# Reading a nanobody interface on a dodecin domain

The surface covered by this binder was mostly a face of beta strands, flanked by a helix and short loops. It mixed small side chains and a tryptophan with charged groups of both signs. The target was a dodecin domain-containing protein from the Terrabacteria group, and the binder was a 119-residue nanobody.

Target sequence: MPARRRPSAPGAVVRLLDAAGSSPEGWEAAVIDAVRSSRKDVRAPIGVEISRQWADLDAGRVAMYRVAVRIAYRQELKAPSRRSS

Starting nanobody: QVQLVESGGGLVQAGGSLRLSCAASGSITNVISMGWYRQAPGKQRELVAAITASGITYYADSVKGRFTISRDNAKNTVYLQMNSLKPGDTAVYYCNLALLRDGEFQTYWGQGTQVTVSS

Predicted starting complex, target first:
Amino acid sequence: MPARRRPSAPGAVVRLLDAAGSSPEGWEAAVIDAVRSSRKDVRAPIGVEISRQWADLDAGRVAMYRVAVRIAYRQELKAPSRRSS
Amino acid sequence: QVQLVESGGGLVQAGGSLRLSCAASGSITNVISMGWYRQAPGKQRELVAAITASGITYYADSVKGRFTISRDNAKNTVYLQMNSLKPGDTAVYYCNLALLRDGEFQTYWGQGTQVTVSS
């Protein structure tokens, strides 16, 4: 079977963005908060890695769940506009 | 270093309104939440309201529909509008700010402002 090679496409790379979030409702909600806070910089996240978790305690109870994350996303590389001359 | 200064507390009759303010100053970056807690004498401190990095708000059940948290990012200030106040809202109200700096979570507290609701 012939091997298929695709040319290097300039169309997309995977980028990482650091973000942080919080929620009193739990760890997943804190992650969602972090992702939402980055929406201006990230349109189509494909993954999240939690790099740190921390819970504020108040009188022995969790008051706030906090996360620091790295968000993976694809960034499309745009070709320059074509000019006629 | 971050410093939080609360204002707007006082004495008000039941059914009245107050607006609390909390101004943050110092080295403020990567704020991940701001909020209000309260503590009445002999009670545990409780979360009253919070606003997160994405702008989502949370409220204790006892204040939903009466209190509104808001934030002015340009002034690093959080507000708590308290309407339809009840004697059970009497407490010291504390501002809280959490941030991420150099990979570490840091949490700051104001010194508190007294709210007293008379019958």
């Amino acid at each position: 079977m012939p091997a298929r090679r695709r040319p290097s496409a300039p169309g997309a790379v995977v980028r990482l963005l650091d973000a942080a979030g919080s929620s009193p409702e739990g760890w997943e909600a804190a992650v969602i908060d972090a992702v939402r806070s980055s929406r201006k910089d990230v349109r189509a996240p494909i993954g999240v890695e939690i790099s740190r978790q921390w819970a504020d305690l108040d009188a022995g109870r969790v008051a706030m769940y906090r996360v620091a994350v790295r968000i993976a996303y694809r960034q499309e590389l745009k070709a320059p506009s074509r000019r006629s001359s | 270093q971050v410093q939080l200064v609360e204002s707007g507390g006082g004495l008000v009759q039941a059914g009245g309104s107050l607006r609390l303010s909390c101004a943050a100053s110092g080295s403020i970056t990567n704020v991940i939440s701001m909020g209000w807690y309260r503590q009445a004498p002999g009670k545990q401190r409780e979360l009253v309201a919070a606003i997160t990095a994405s702008g989502i708000t949370y409220y204790a059940d006892s204040v939903k529909g009466r209190f509104t948290i808001s934030r002015d990012n340009a002034k690093n200030t959080v507000y708590l509008q308290m309407n339809s106040l009840k004697p059970g809202d009497t407490a010291v109200y504390y501002c809280n700010l959490a941030l991420l700096r150099d990979g570490e979570f840091q949490t700051y507290w104001g010194q508190g402002t007294q709210v007293t609701v008379s019958s």

Residues are numbered sequentially along each chain, without an antibody numbering scheme. Nobody measured binding here: every structure and outcome came from a structure prediction model. The starting design served as the first lead.

## 1. I32M and Y58R

Per the model, I32M with Y58R probably left recognition of the target intact. In CDR1, methionine touched target A20 and R66, as isoleucine had. In CDR2, arginine gave up the tyrosine's hydrogen bond to target S23 and its contact with E25, but bonded to the backbone of A63. Gains and losses may have balanced, and neither edit was kept.

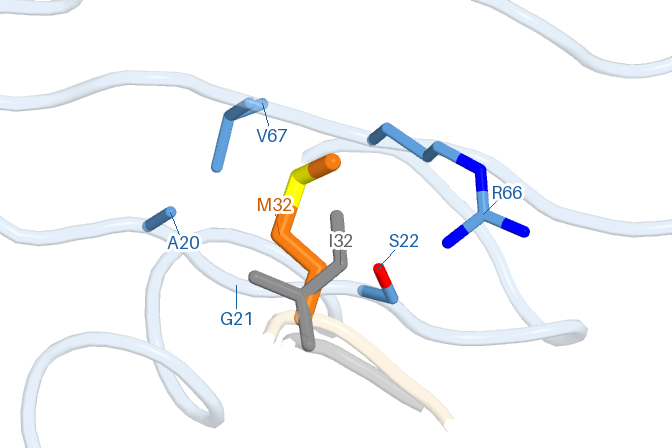
Binder edit I32M beside target A20, S22 and R66, with the old side chain gray, the new one orange and target residues blue. Throughout, dashed lines are the polar contacts of just the one model drawn; the text goes by what most predictions agree on, which may be fewer bonds.

## 2. S54T

Introducing S54T decreased the binder's predicted affinity. This CDR2 serine had hydrogen-bonded to target D33 through both side chain and backbone, while resting against R36 and S37 on the helix. The mutant could not be placed reliably, so its contacts were unknown. Threonine keeps the hydroxyl, but its extra methyl may have been awkward so close to the helix.

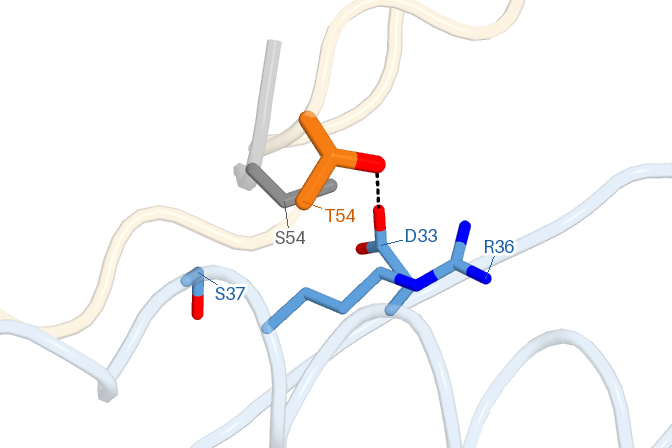
Binder edit S54T with target D33, R36 and S37.

## 3. T52K

T52K on the binder sent predicted binding sharply down from the current lead. The CDR2 threonine had touched target D33 and hydrogen-bonded to it. Lysine might seem a natural partner for an aspartate, yet no dependable arrangement emerged. Its long side chain perhaps needed more room than the site offered.

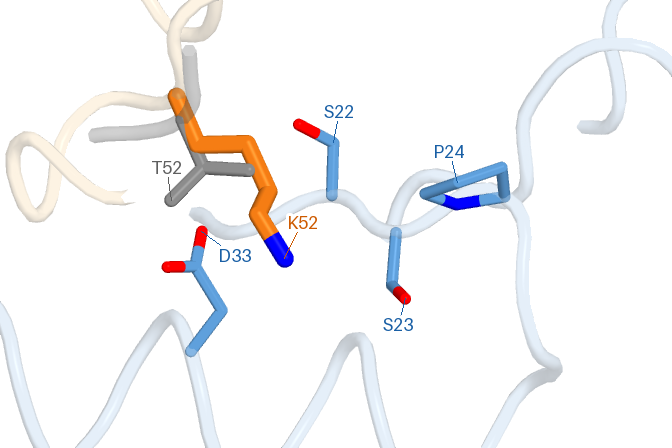
Binder edit T52K with target S22, P24 and D33.

## 4. L100Y

For L100Y, the computed verdict was favorable. Leucine at this CDR3 position had reached only target A20, whereas tyrosine also met R52 and A68. Alanines leave space above a strand, and a broad ring probably covered that space better. This mutant became the current lead.

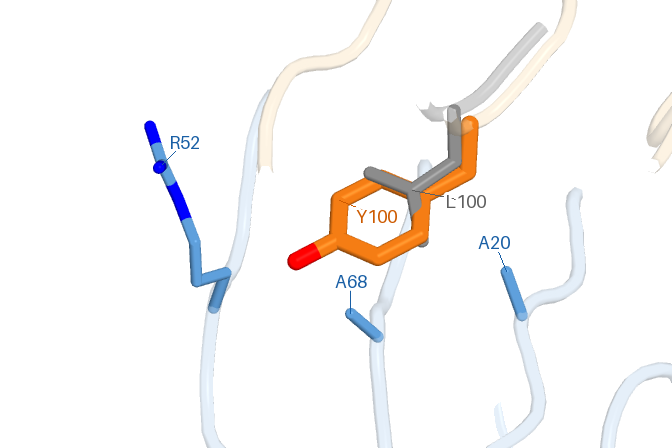
Binder edit L100Y with target A20, R52 and A68.

## 5. I32D and S54Y

With I32D and S54Y, the binder was predicted to bind far more loosely. Aspartate replaced nonpolar contact with target A20 and R66 by a salt bridge to R66, but sat near the like charge of target D33. Tyrosine made hydrogen bonds to target S37 and R39 while losing both of the serine's bonds to D33. The bond from binder A53 to that aspartate went too. Either edit could have done the damage, and both were discarded.

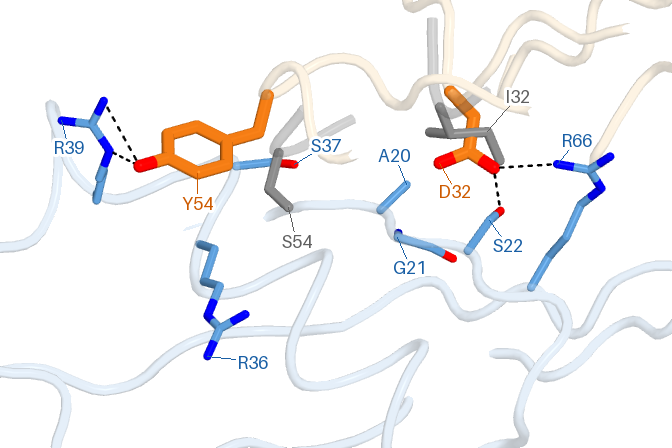
Binder edits S54Y and I32D with target A20, S22, R36, S37, R39 and R66.

## 6. S33N

With S33N present, the binder's hold was expected to loosen. The CDR1 serine had hydrogen-bonded to target R66, and asparagine bonded to S22 instead. Binder T107 picked up R66, but binder A53 lost its backbone bond to target D33. The longer side chain may have nudged the neighboring loops out of position.

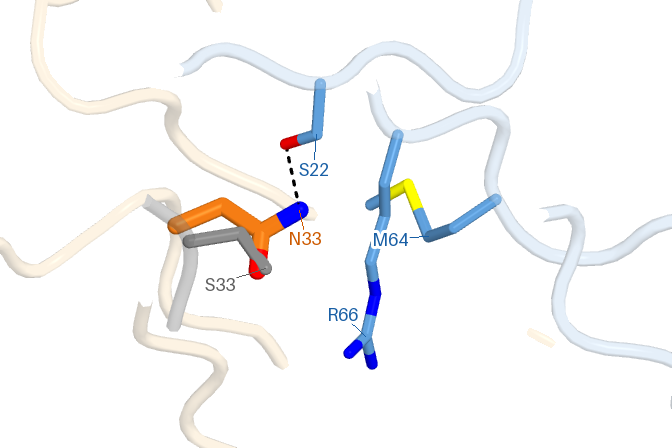
Binder edit S33N with target S22, M64 and R66.

## 7. F105L

According to the model, F105L probably impaired recognition severely. This CDR3 phenylalanine had lain among target R52, W54, R66, V67 and A68. The leucine mutant gave no trustworthy complex. Tryptophan and arginine both offer flat surfaces that suit an aromatic ring, which leucine presumably could not imitate.

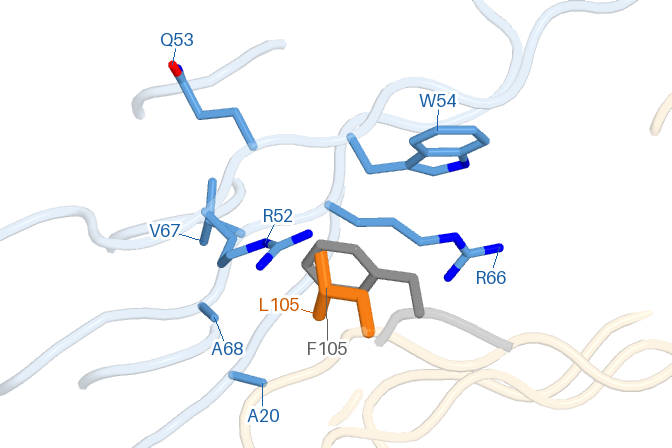
Binder edit F105L with target R52, W54, R66, V67 and A68.

## 8. A98Y

Introducing A98Y greatly decreased predicted affinity. The CDR3 alanine had only grazed target R66, which could suggest a gap to fill. With tyrosine, however, the model found no convincing placement. There may have been too little room for a ring beside the arginine.

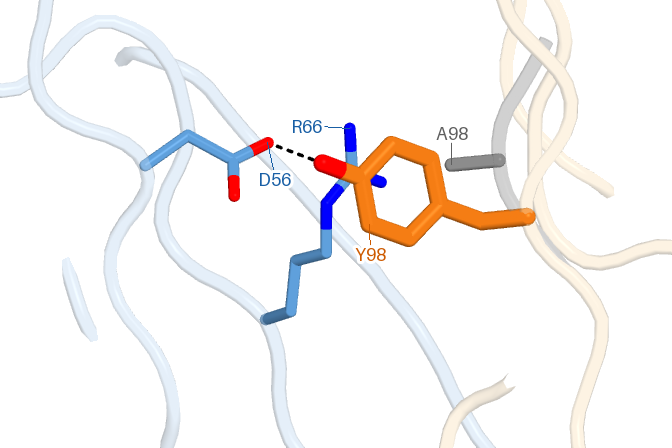
Binder edit A98Y with target D56 and R66.

## 9. I32V and T107N

I32V and T107N together moved predicted binding up from the current lead. Valine preserved the isoleucine's contacts with target A20 and R66 and its backbone bond to S22. In CDR3, threonine had merely brushed target D56 and R66, while asparagine donated a hydrogen bond to D56. That bond was a plausible source of the gain, though neither edit was tested alone. Both joined L100Y in the current lead.

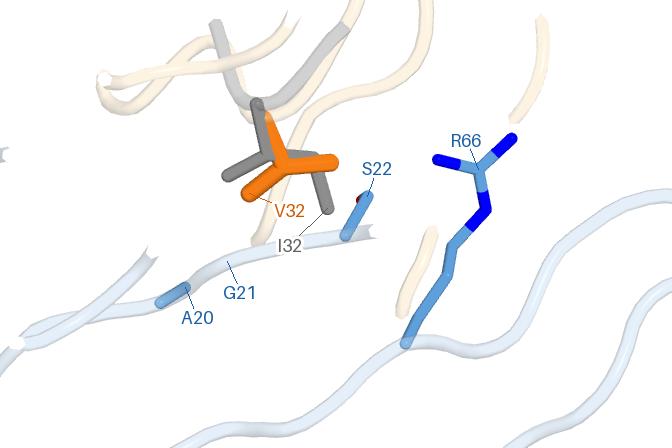
Binder edit I32V with target A20, G21, S22 and R66.

## 10. F105M

The computed verdict on F105M was strongly unfavorable. Methionine is hydrophobic and flexible enough to adapt to many pockets, but the mutant's position on the target remained uncertain. As with leucine, nonpolar character seemed insufficient to replace the ring beside target W54 and R66.

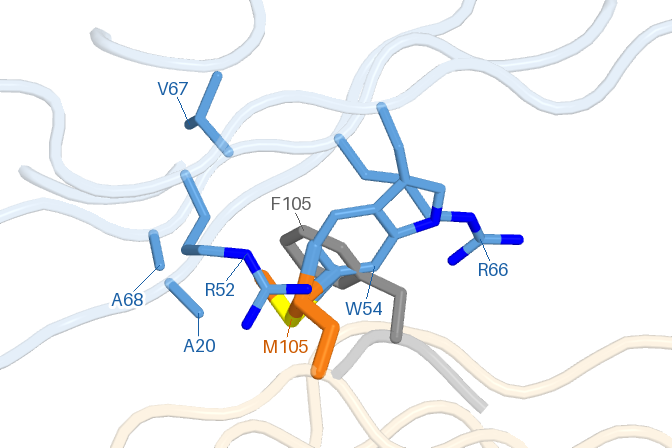
Binder edit F105M with target R52, W54, R66 and A68.

## 11. F105V

The F105V mutant was modelled as binding much more loosely. It too lacked a reliable pose. Short, branched valine probably could not span the patch that phenylalanine had covered. Three different nonaromatic replacements now pointed to a need for the ring's size and flatness.

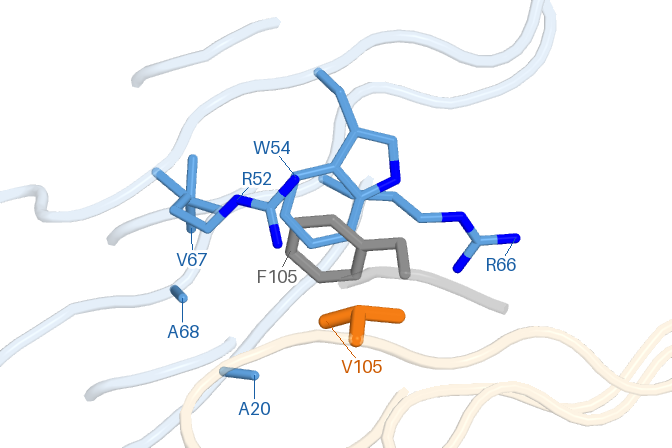
Binder edit F105V with target R52, W54, R66 and A68.

## 12. Y100N

Given Y100N, the binder's grip was predicted to loosen. In the current lead, tyrosine touched target A20 and A68, but asparagine reached only A20. Binder V32 also lost its backbone bond to target S22. A smaller, polar group probably covered the two alanines poorly.

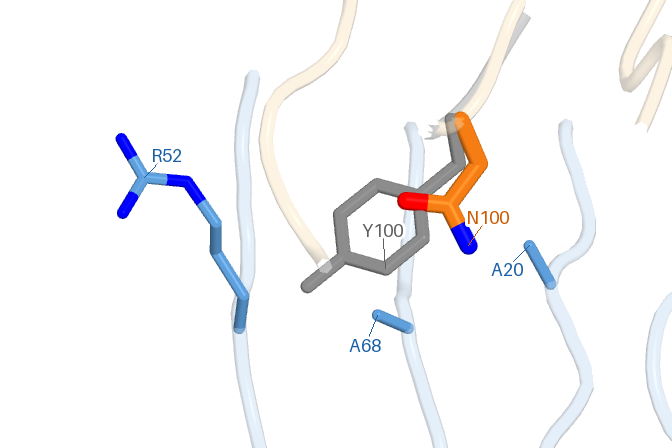
Binder edit Y100N with target A20, R52 and A68.

## 13. T52S and A98P

Per the model, T52S with A98P probably impaired recognition. Serine kept the hydrogen bond to target D33 but lost the threonine's close packing there. Proline pressed more fully against target R66, while binder S33 lost its bond to that arginine and binder V32 left target A20. The effects of the two edits could not be separated, and neither was kept.

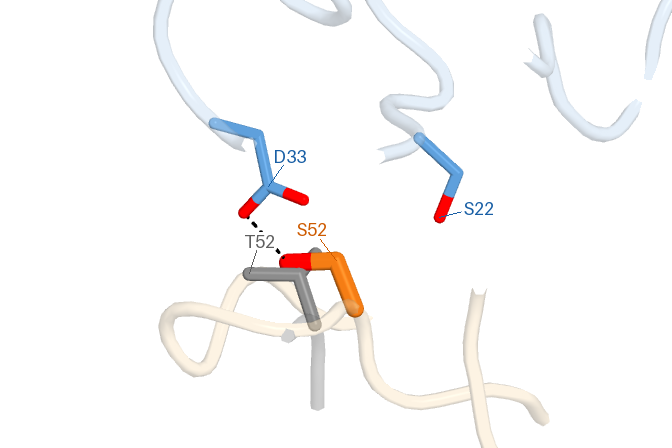
Binder edit T52S with target S22 and D33.

## 14. S33T and T52V

Introducing S33T and T52V left predicted affinity about unchanged. Threonine 33 of the binder kept the bond to target R66 and added one to S22, although binder V32 lost its own bond to S22. Valine gave up the hydrogen bond to target D33 but nestled against both D33 and S22. The pair could have combined two neutral edits or two opposing ones, and the current lead stayed.

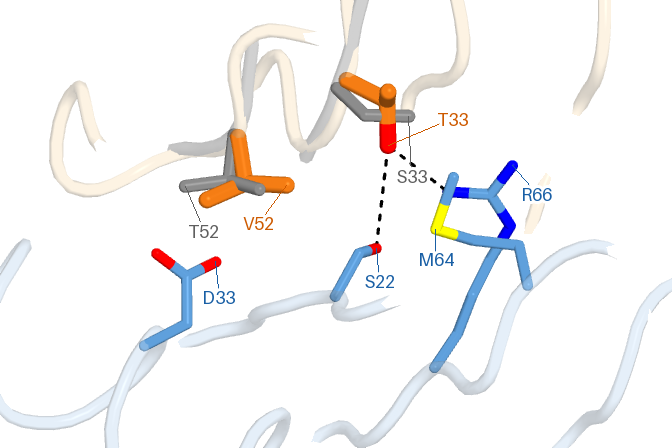
Binder edits T52V and S33T with target S22, D33, M64 and R66.

## 15. T52Y

T52Y drove predicted binding far below the current lead. Tyrosine spread across target S22, S23, P24, D33 and M64, but without the threonine's hydrogen bond. Binder V32 lost its links to target S22 and R66, and binder Y58 lost its bond to S23. The ring apparently made room by displacing its neighbors, so touching more of the target did not help.

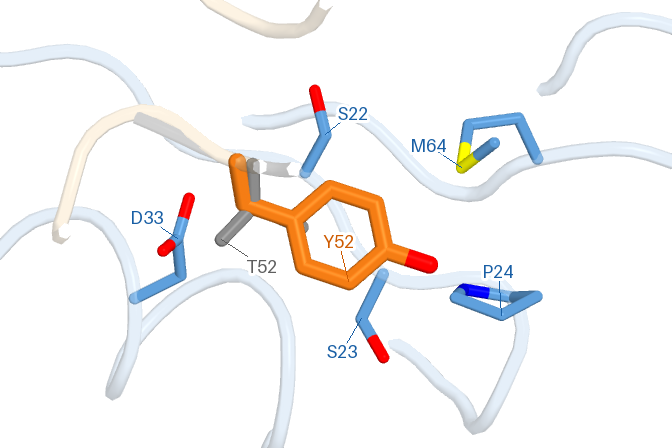
Binder edit T52Y with target S22, S23, P24, D33 and M64.

## 16. Y100T

For Y100T, the modelled verdict was very unfavorable. Threonine scarcely reached target A20 and no longer met A68. Together with leucine and asparagine, it suggested that this position needed enough reach to cover both alanines.

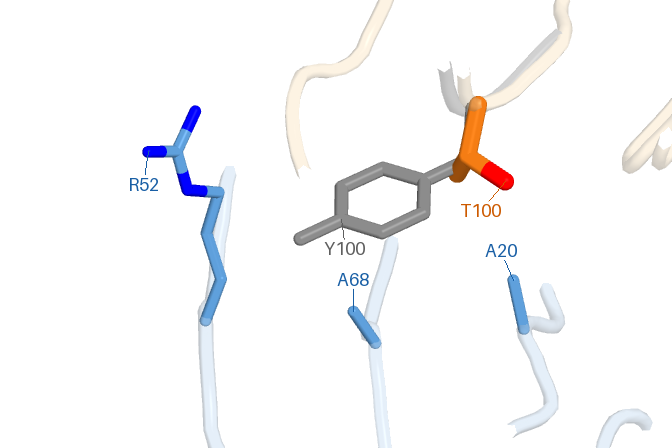
Binder edit Y100T with target A20, R52 and A68.

## 17. T52V

Once T52V was adopted alone, the binder was predicted to bind more tightly. Valine has nearly the shape of threonine, with a methyl replacing the hydroxyl. It lost the hydrogen bond to target D33, kept the packing and added contact with S22. Snug fit seemed to matter more than that bond, perhaps because binder A53 and S54 still bonded to the aspartate. The result also implied that S33T had offset this gain in mutant 14. T52V was kept.

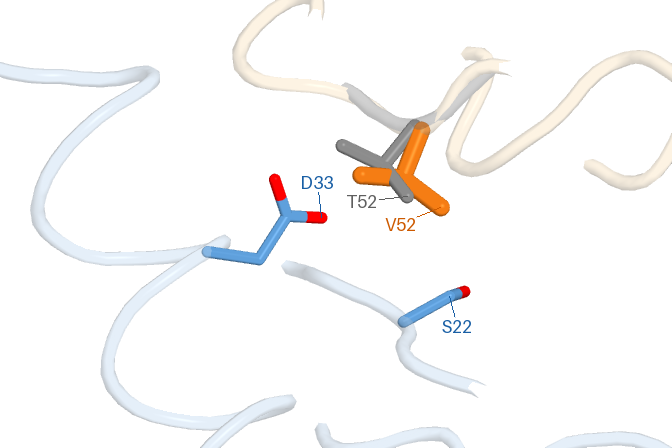
Binder edit T52V with target S22 and D33.

## The best design

The last lead carried I32V, T52V, L100Y and T107N. Its predicted binding was far better than that of the start, and its interface was modelled with confidence.

Final nanobody: QVQLVESGGGLVQAGGSLRLSCAASGSITNVVSMGWYRQAPGKQRELVAAIVASGITYYADSVKGRFTISRDNAKNTVYLQMNSLKPGDTAVYYCNLALYRDGEFQNYWGQGTQVTVSS

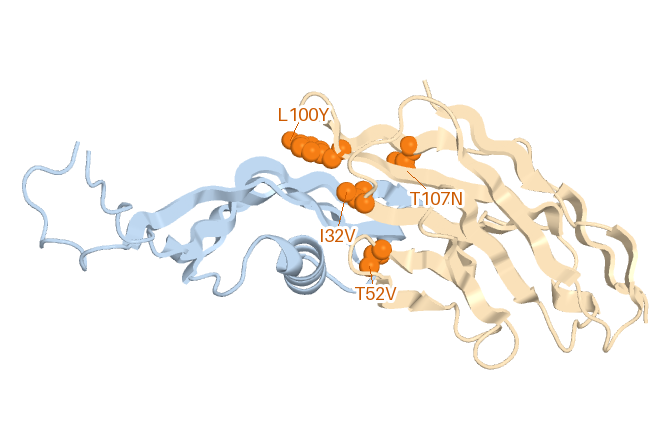
The final complex, with the target pale blue, the binder pale orange and side chains that differ from the start as orange spheres.

## What this target wants

On the strand face, the predictions favored aromatic rings from CDR3: binder F105 against target W54, R66, V67 and A68, and binder Y100 across target A20 and A68. Smaller, nonaromatic residues fared worse at both positions.

Elsewhere they favored compact side chains: binder V52 against target S22 and D33, S54 bonding to target D33, S33 bonding to target R66, and A98 left small. A nonpolar residue at binder 32 and an asparagine at 107, bonding to target D56, were favored as a pair. Binder R45 retained a salt bridge to target D58, but was never varied.

The predictions argued against long or bulky residues at binder 52, a large ring at 98, and enlarging the serines at 33 and 54. New contacts tended not to pay when they cost the existing hydrogen bonds around target S22, D33 and R66.